Q: How does a small binder hold on to a largely helical surface where charged side chains lie beside a stretch of proline, alanine and glycine? Charged groups are costly to strip of water, and small residues offer little to grip. The target is a RiboL-PSP-HEPN domain-containing protein from Pseudomonadota, and the binder has 65 residues.

Target sequence: MSFATAEAETRERFGESRTLLAELRRGAPPPLQPLSQLQKAQRGLWLVSLYAAVERSVNASVEAALNEISAEEIKSADAISSIHCIFHFPKVQSLHSCGRGSIFDKSIALLEASSGDDILRTIDNPLAPSLQNVDSKTMHWVLGLFGASAMAASPAAQGRTNTLRERRNAVAHGRESAANVGERYTITELENMYNAGDEVVAAFSSALKDHCTSKSYLRITA

Starting binder: MRRISFEEFLAAFLKRLRSSAGGDSEDLFFDALYEASEFGFSDDEISRLARAFRAALRRRRRRRR

A: All the structures and binding effects here are computed predictions; none is a measurement. The binder begins with helices 2 and 3 against the target, mixing salt bridges with nonpolar packing.

Q: What does the first trial, E to T at position 26 in binder helix 2, do?

A: It is predicted to impair binding severely. Binder E26 rests against target H140 and hydrogen-bonds to it, whereas the threonine variant has no reliable placement on the target. A short, branched, neutral side chain may be a poor partner for that histidine. The starting design remains the running best.

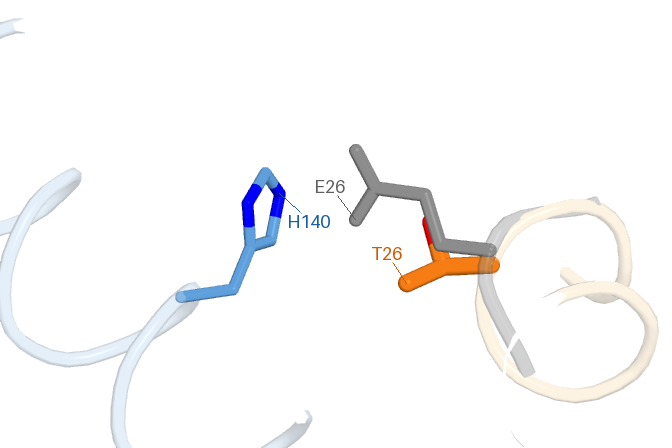
E to T at position 26 near target H140, overlaid on the earlier pose, with the old side chain gray, the new one orange and target residues blue. Only one of the repeated predictions is pictured each time, with dashes for its possible hydrogen bonds; the text counts only contacts that most of the models share.

Q: And next door, D to V at position 27?

A: Computed binding goes down sharply. Binder D27 forms a salt bridge with target K137, which valine cannot make, and no dependable bound arrangement emerges. Losing the charge pair is the likely cause, and D27 stays.

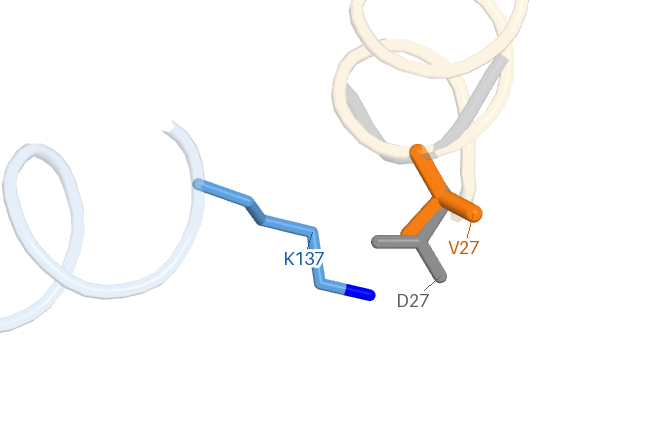
D to V at position 27, overlaid on the earlier pose beside target K137.

Q: What about A to L at position 32, also in helix 2?

A: This comes out ahead in the prediction and becomes the running best. Neither side chain keeps a steady contact with the target, but neighbouring binder L33 gains packing against target Q158. The larger leucine may act indirectly, by adjusting how the helix sits.

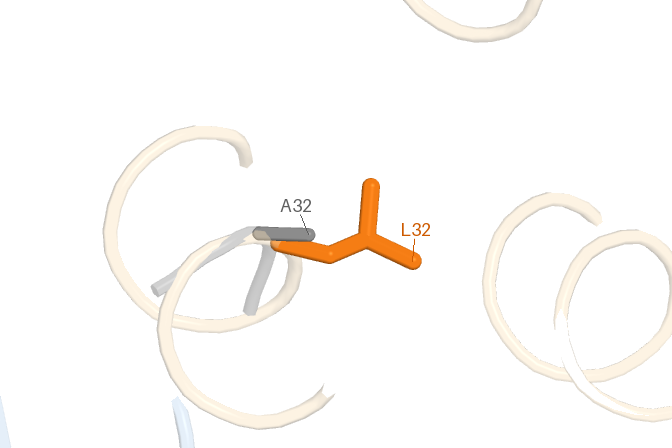
A to L at position 32, with no target residue near enough to draw.

Q: With L32 in place, how does L to F at position 33 fare?

A: It is predicted to destabilize the complex greatly, so leucine stays. Binder L33 fits against target P155 and Q158. The phenylalanine variant cannot be placed with confidence, perhaps because a rigid ring is too bulky for that space.

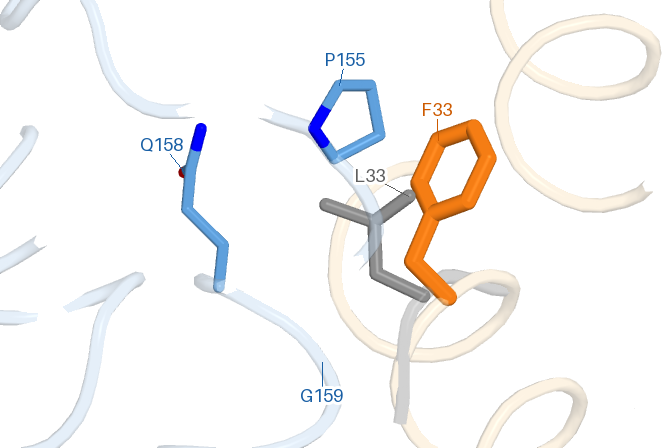
L to F at position 33 on the earlier pose, with target P155, Q158 and G159.

Q: And the opposite exchange, F to L at position 30?

A: It comes out far behind in the prediction and is dropped. From helix 2, binder F30 lies across target S136, K137 and H140. With leucine the binding geometry is uncertain, which suggests that this patch needs the broad face of a ring.

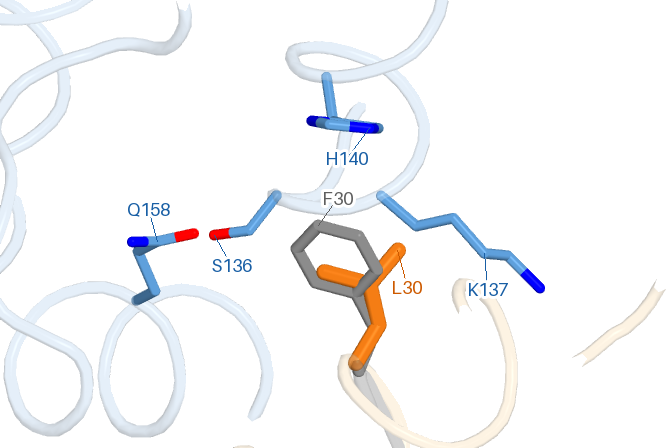
F to L at position 30 on the earlier pose, facing target S136, K137 and H140.

Q: In helix 3, what follows from D to L at position 43?

A: Computed binding falls steeply, and aspartate is retained. Binder D43 packs against target A156 and forms a salt bridge with target R160. The variant finds no convincing pose, so nonpolar bulk apparently cannot stand in for the small charged group.

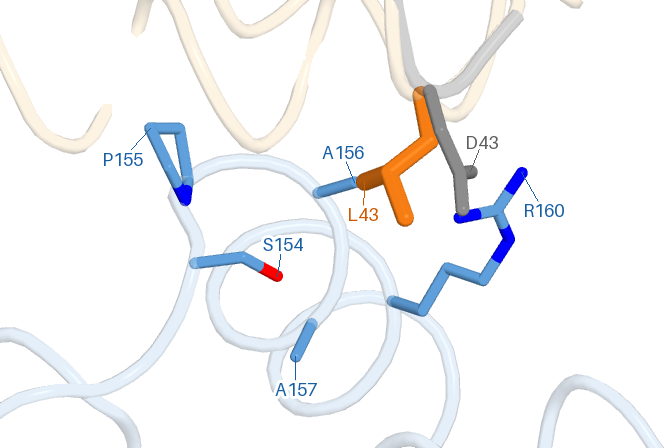
D to L at position 43 on the earlier pose, near target A156 and R160.

Q: Back in helix 2, what about S to V at position 37?

A: This mutation is predicted to improve binding greatly, and it joins L32 in the running best. Binder S37 touches target G159 and hydrogen-bonds to target T163. Valine gives up that bond, keeps the glycine contact and adds packing against target R160. Glycine leaves the helix backbone exposed, and a compact nonpolar group plausibly covers it and the adjacent arginine better than a hydroxyl does.

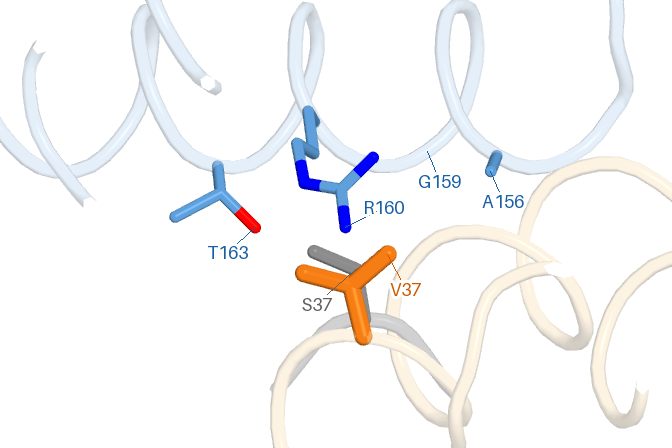
S to V at position 37, with target G159, R160 and T163.

Q: What does F to Y at position 30 do?

A: Computed binding is about the same, so the running best keeps F30. Tyrosine preserves the packing on target S136, K137 and H140 and adds a hydrogen bond to the histidine. The ring seems to be what counts, while the new bond may only repay the cost of taking the hydroxyl out of water.

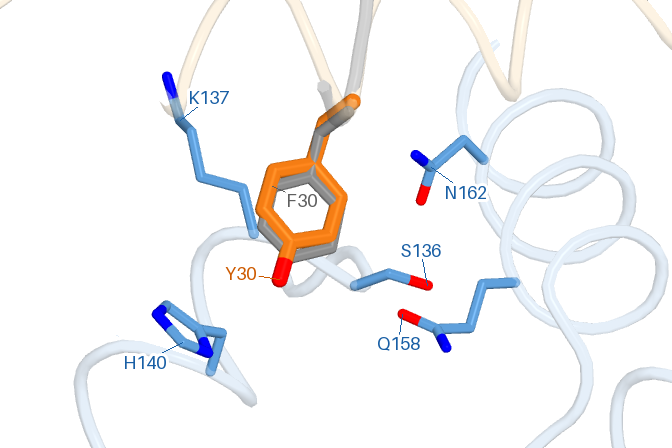
F to Y at position 30, beside target S136, K137 and H140.

Q: And S to N at position 47, in helix 3?

A: It comes out roughly level in the prediction and is not adopted. Binder S47 only grazes target P155, whereas asparagine hydrogen-bonds to the backbone of target A156. Binder V37 also gains contact with target T163, while binder I46 loses target P155. These changes may cancel.

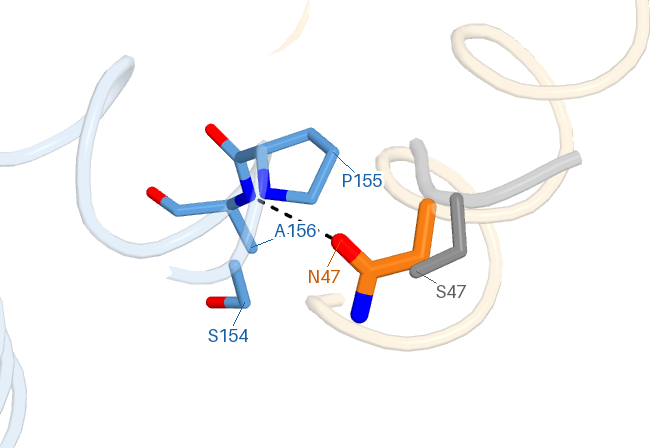
S to N at position 47, beside target S154, P155 and A156.

Q: One trial combines D to W at position 27, F to L at position 30, V to D at position 37 and D to Q at position 43. What happens?

A: The set is predicted to impair binding heavily and is discarded. It removes the acidic partners of target K137 and R160, takes the ring off target H140 and puts a charge where valine covers target G159. No reliable pose results, and the blame cannot be divided, although leucine at binder position 30 is damaging even alone.

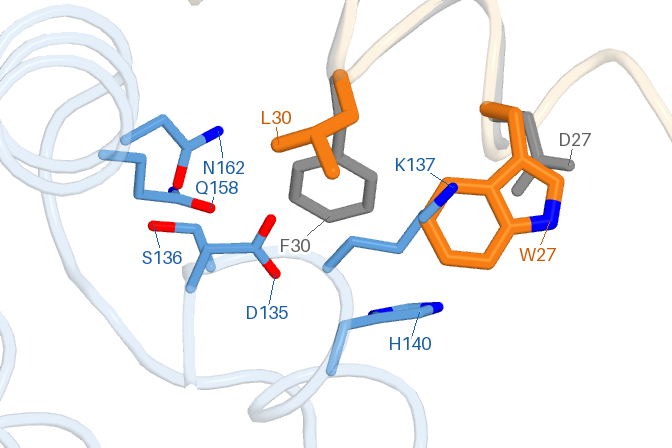
F to L at position 30 and D to W at position 27 on the earlier pose, near target S136, K137 and H140.

Q: How about D to G at position 27, E to M at position 38, D to N at position 43 and A to V at position 50?

A: Computed binding goes far down, and none is kept. Binder E38, in helix 2, hydrogen-bonds to target T163 and pairs with target R167, while binder A50, in helix 3, touches target P155. The variant lacks the acids facing target K137, R160 and R167, which may be why it has no clear placement. Asparagine resembles aspartate in shape but cannot form a salt bridge.

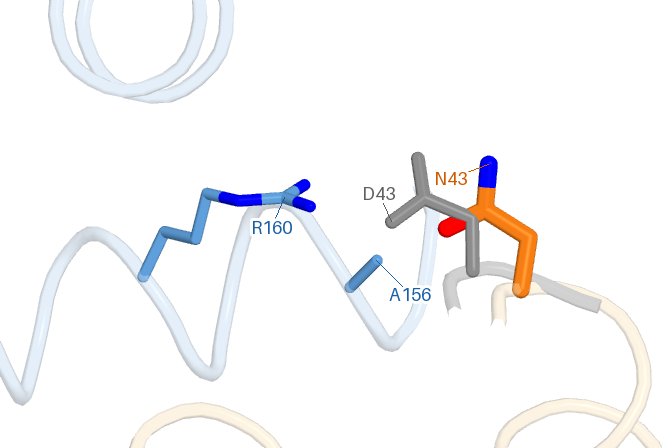
D to N at position 43 on the earlier pose, with target A156 and R160.

Q: What comes of E to D at position 26, L to H at position 33, I to V at position 46 and A to V at position 50?

A: Together they are predicted to destabilize the complex badly, so the running best stands. Binder L33, I46 and A50 all meet target P155, while binder E26 now only brushes target H140. Reshaping the nonpolar cluster around the proline and making it more polar could spoil the fit, but the variant's pose is too uncertain to tell.

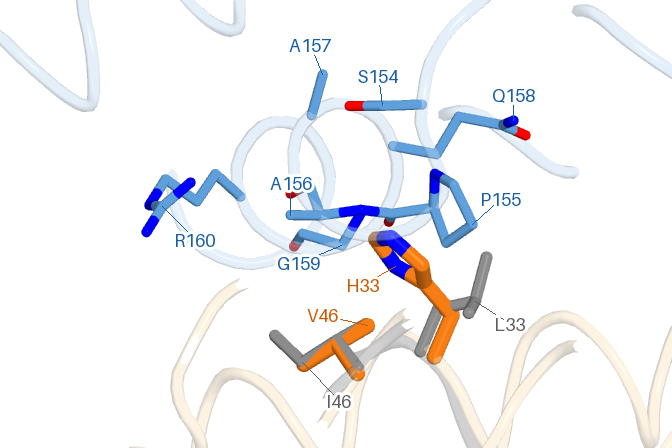
L to H at position 33 and I to V at position 46 on the earlier pose, around target P155, A156 and Q158.

Q: And D to W at position 27, F to N at position 30, Y to M at position 34 and E to P at position 38?

A: This variant lands far behind in the prediction and is set aside. Binder Y34 ordinarily lies against target N162, T163 and E166. Helix 2 loses that ring, the F30 ring and two salt-bridging acids, and proline may also distort its backbone. Any of these could account for the lack of a credible pose.

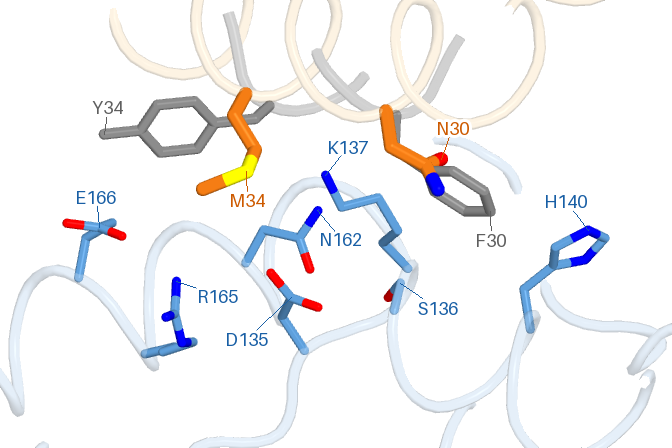
F to N at position 30 and Y to M at position 34 on the earlier pose, near target K137, H140, N162 and E166.

Q: What about E to L at position 26, Y to M at position 34, E to H at position 38 and A to I at position 50?

A: Computed binding drops a long way, and the running best is unchanged. The mutations remove the ring on target N162 and the acids near target H140 and R167, while adding bulk beside target P155. The bound arrangement is unresolved, and no single cause can be picked out.

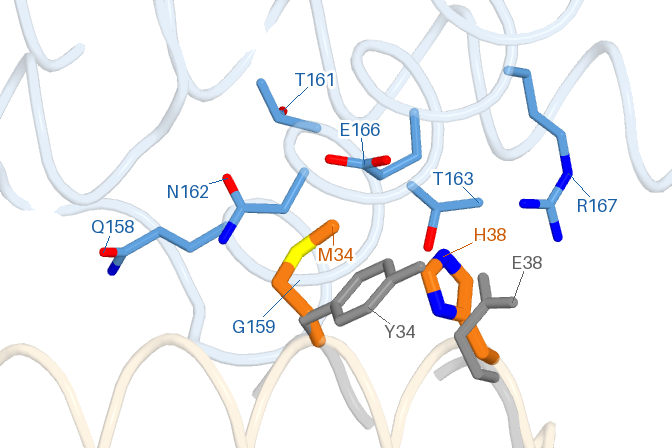
Y to M at position 34 and E to H at position 38 on the earlier pose, with target N162, T163, E166 and R167.

Q: What does E to D at position 26 do by itself?

A: Predicted binding hardly moves, and E26 stays. Both acids make only glancing contact with target H140. Given the threonine result on the starting design, charge may matter more here than length. The earlier combination containing this mutation probably suffers from its other changes.

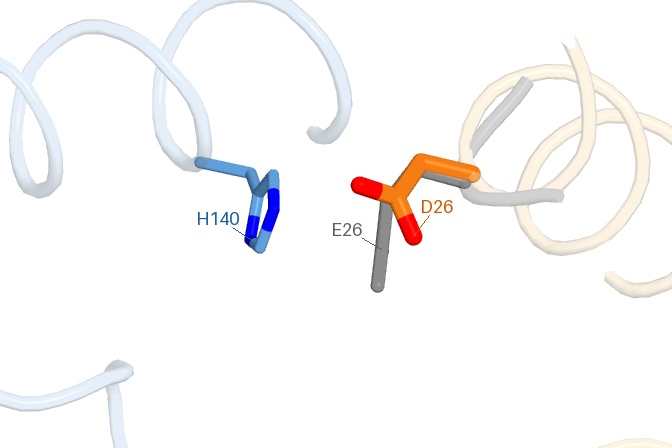
E to D at position 26, beside target H140.

Q: And E to Q at position 35, in helix 2?

A: It is predicted to impair binding greatly, so glutamate is kept. Neither residue has a lasting contact with the target, and the contacts do not explain the loss.

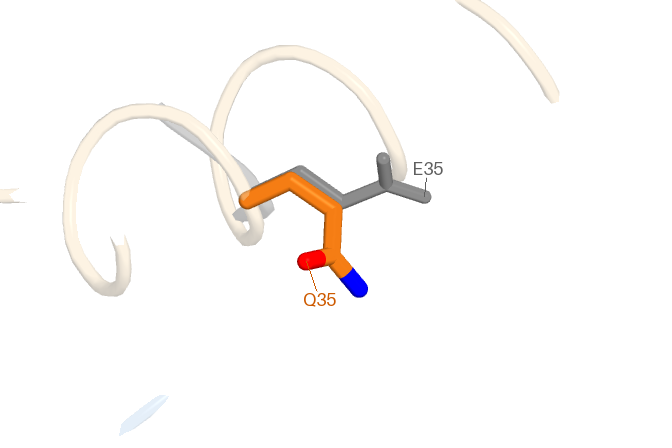
E to Q at position 35, with no target residue close enough to show.

Q: What happens with S to E at position 19, F to Y at position 29, F to Y at position 30 and S to N at position 47?

A: The combination is predicted to stabilize the complex, and all four enter the running best. Binder position 19, in helix 1, makes no steady target contact before or after. Binder Y29, in helix 2, newly grazes target P155, and binder Y30 packs against target S136 and K137 but no longer H140. Binder N47 again bonds to the backbone of target A156, as binder V37 gains target T163 and binder I46 loses target P155. Since the mutations at positions 30 and 47 are each neutral alone, the gain may come from the other two or from their combined action.

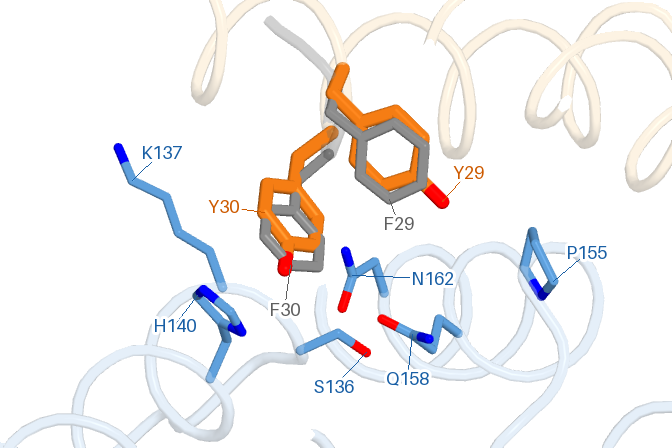
F to Y at positions 30 and 29, with target S136, K137, H140 and P155.

Q: From there, how do D to S at position 27, V to Y at position 37, N to V at position 47 and A to V at position 50 fare?

A: They come out far behind in the prediction and are not carried forward. The side chains that bond to target K137 and A156 are gone, and larger ones face target G159 and P155. Lost polar contacts and crowding are both plausible, though there is no trustworthy pose to distinguish them.

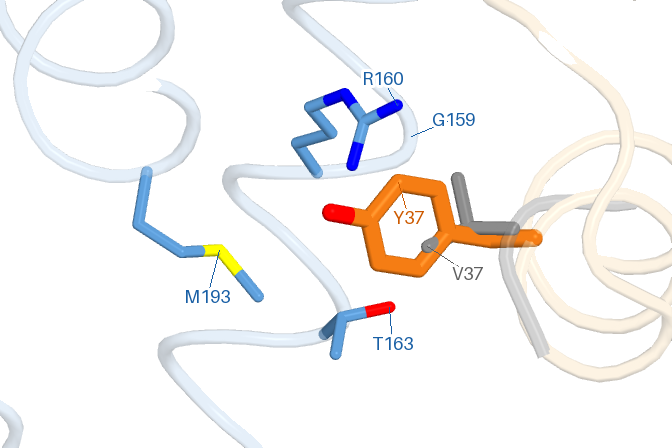
V to Y at position 37 on the earlier pose, near target G159, R160 and T163.

Q: Which design is best overall?

A: The binder carrying E19, Y29, Y30, L32, V37 and N47 is far ahead of the start in the prediction, with a confidently modelled interface.

Its sequence is: MRRISFEEFLAAFLKRLRESAGGDSEDLYYDLLYEAVEFGFSDDEINRLARAFRAALRRRRRRRR

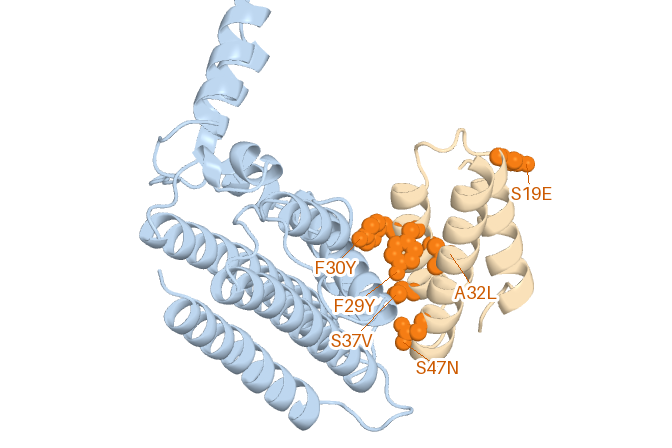
The whole final complex, with the target pale blue, the binder pale orange and side chains that differ from the start as orange spheres.

Q: So what does this target want from a binder?

A: The predictions favor acids facing its basic residues: binder D27 for target K137, binder D43 for target R160, and either acid at position 26 near target H140. They also favor an aromatic ring at binder position 30, leucine at 33 against target P155, and valine at 37 over target G159, the clearest single gain. Binder Y34, E38, I46 and A50 extend the interface, though they are changed only in combinations, and binder N47 adds a backbone bond with no evident benefit alone. Away from direct contact, binder L32 and E35 are preferred. The changes to avoid are neutralizing those acids, removing the ring at position 30 and, probably, crowding the target's proline and glycine with bulky side chains.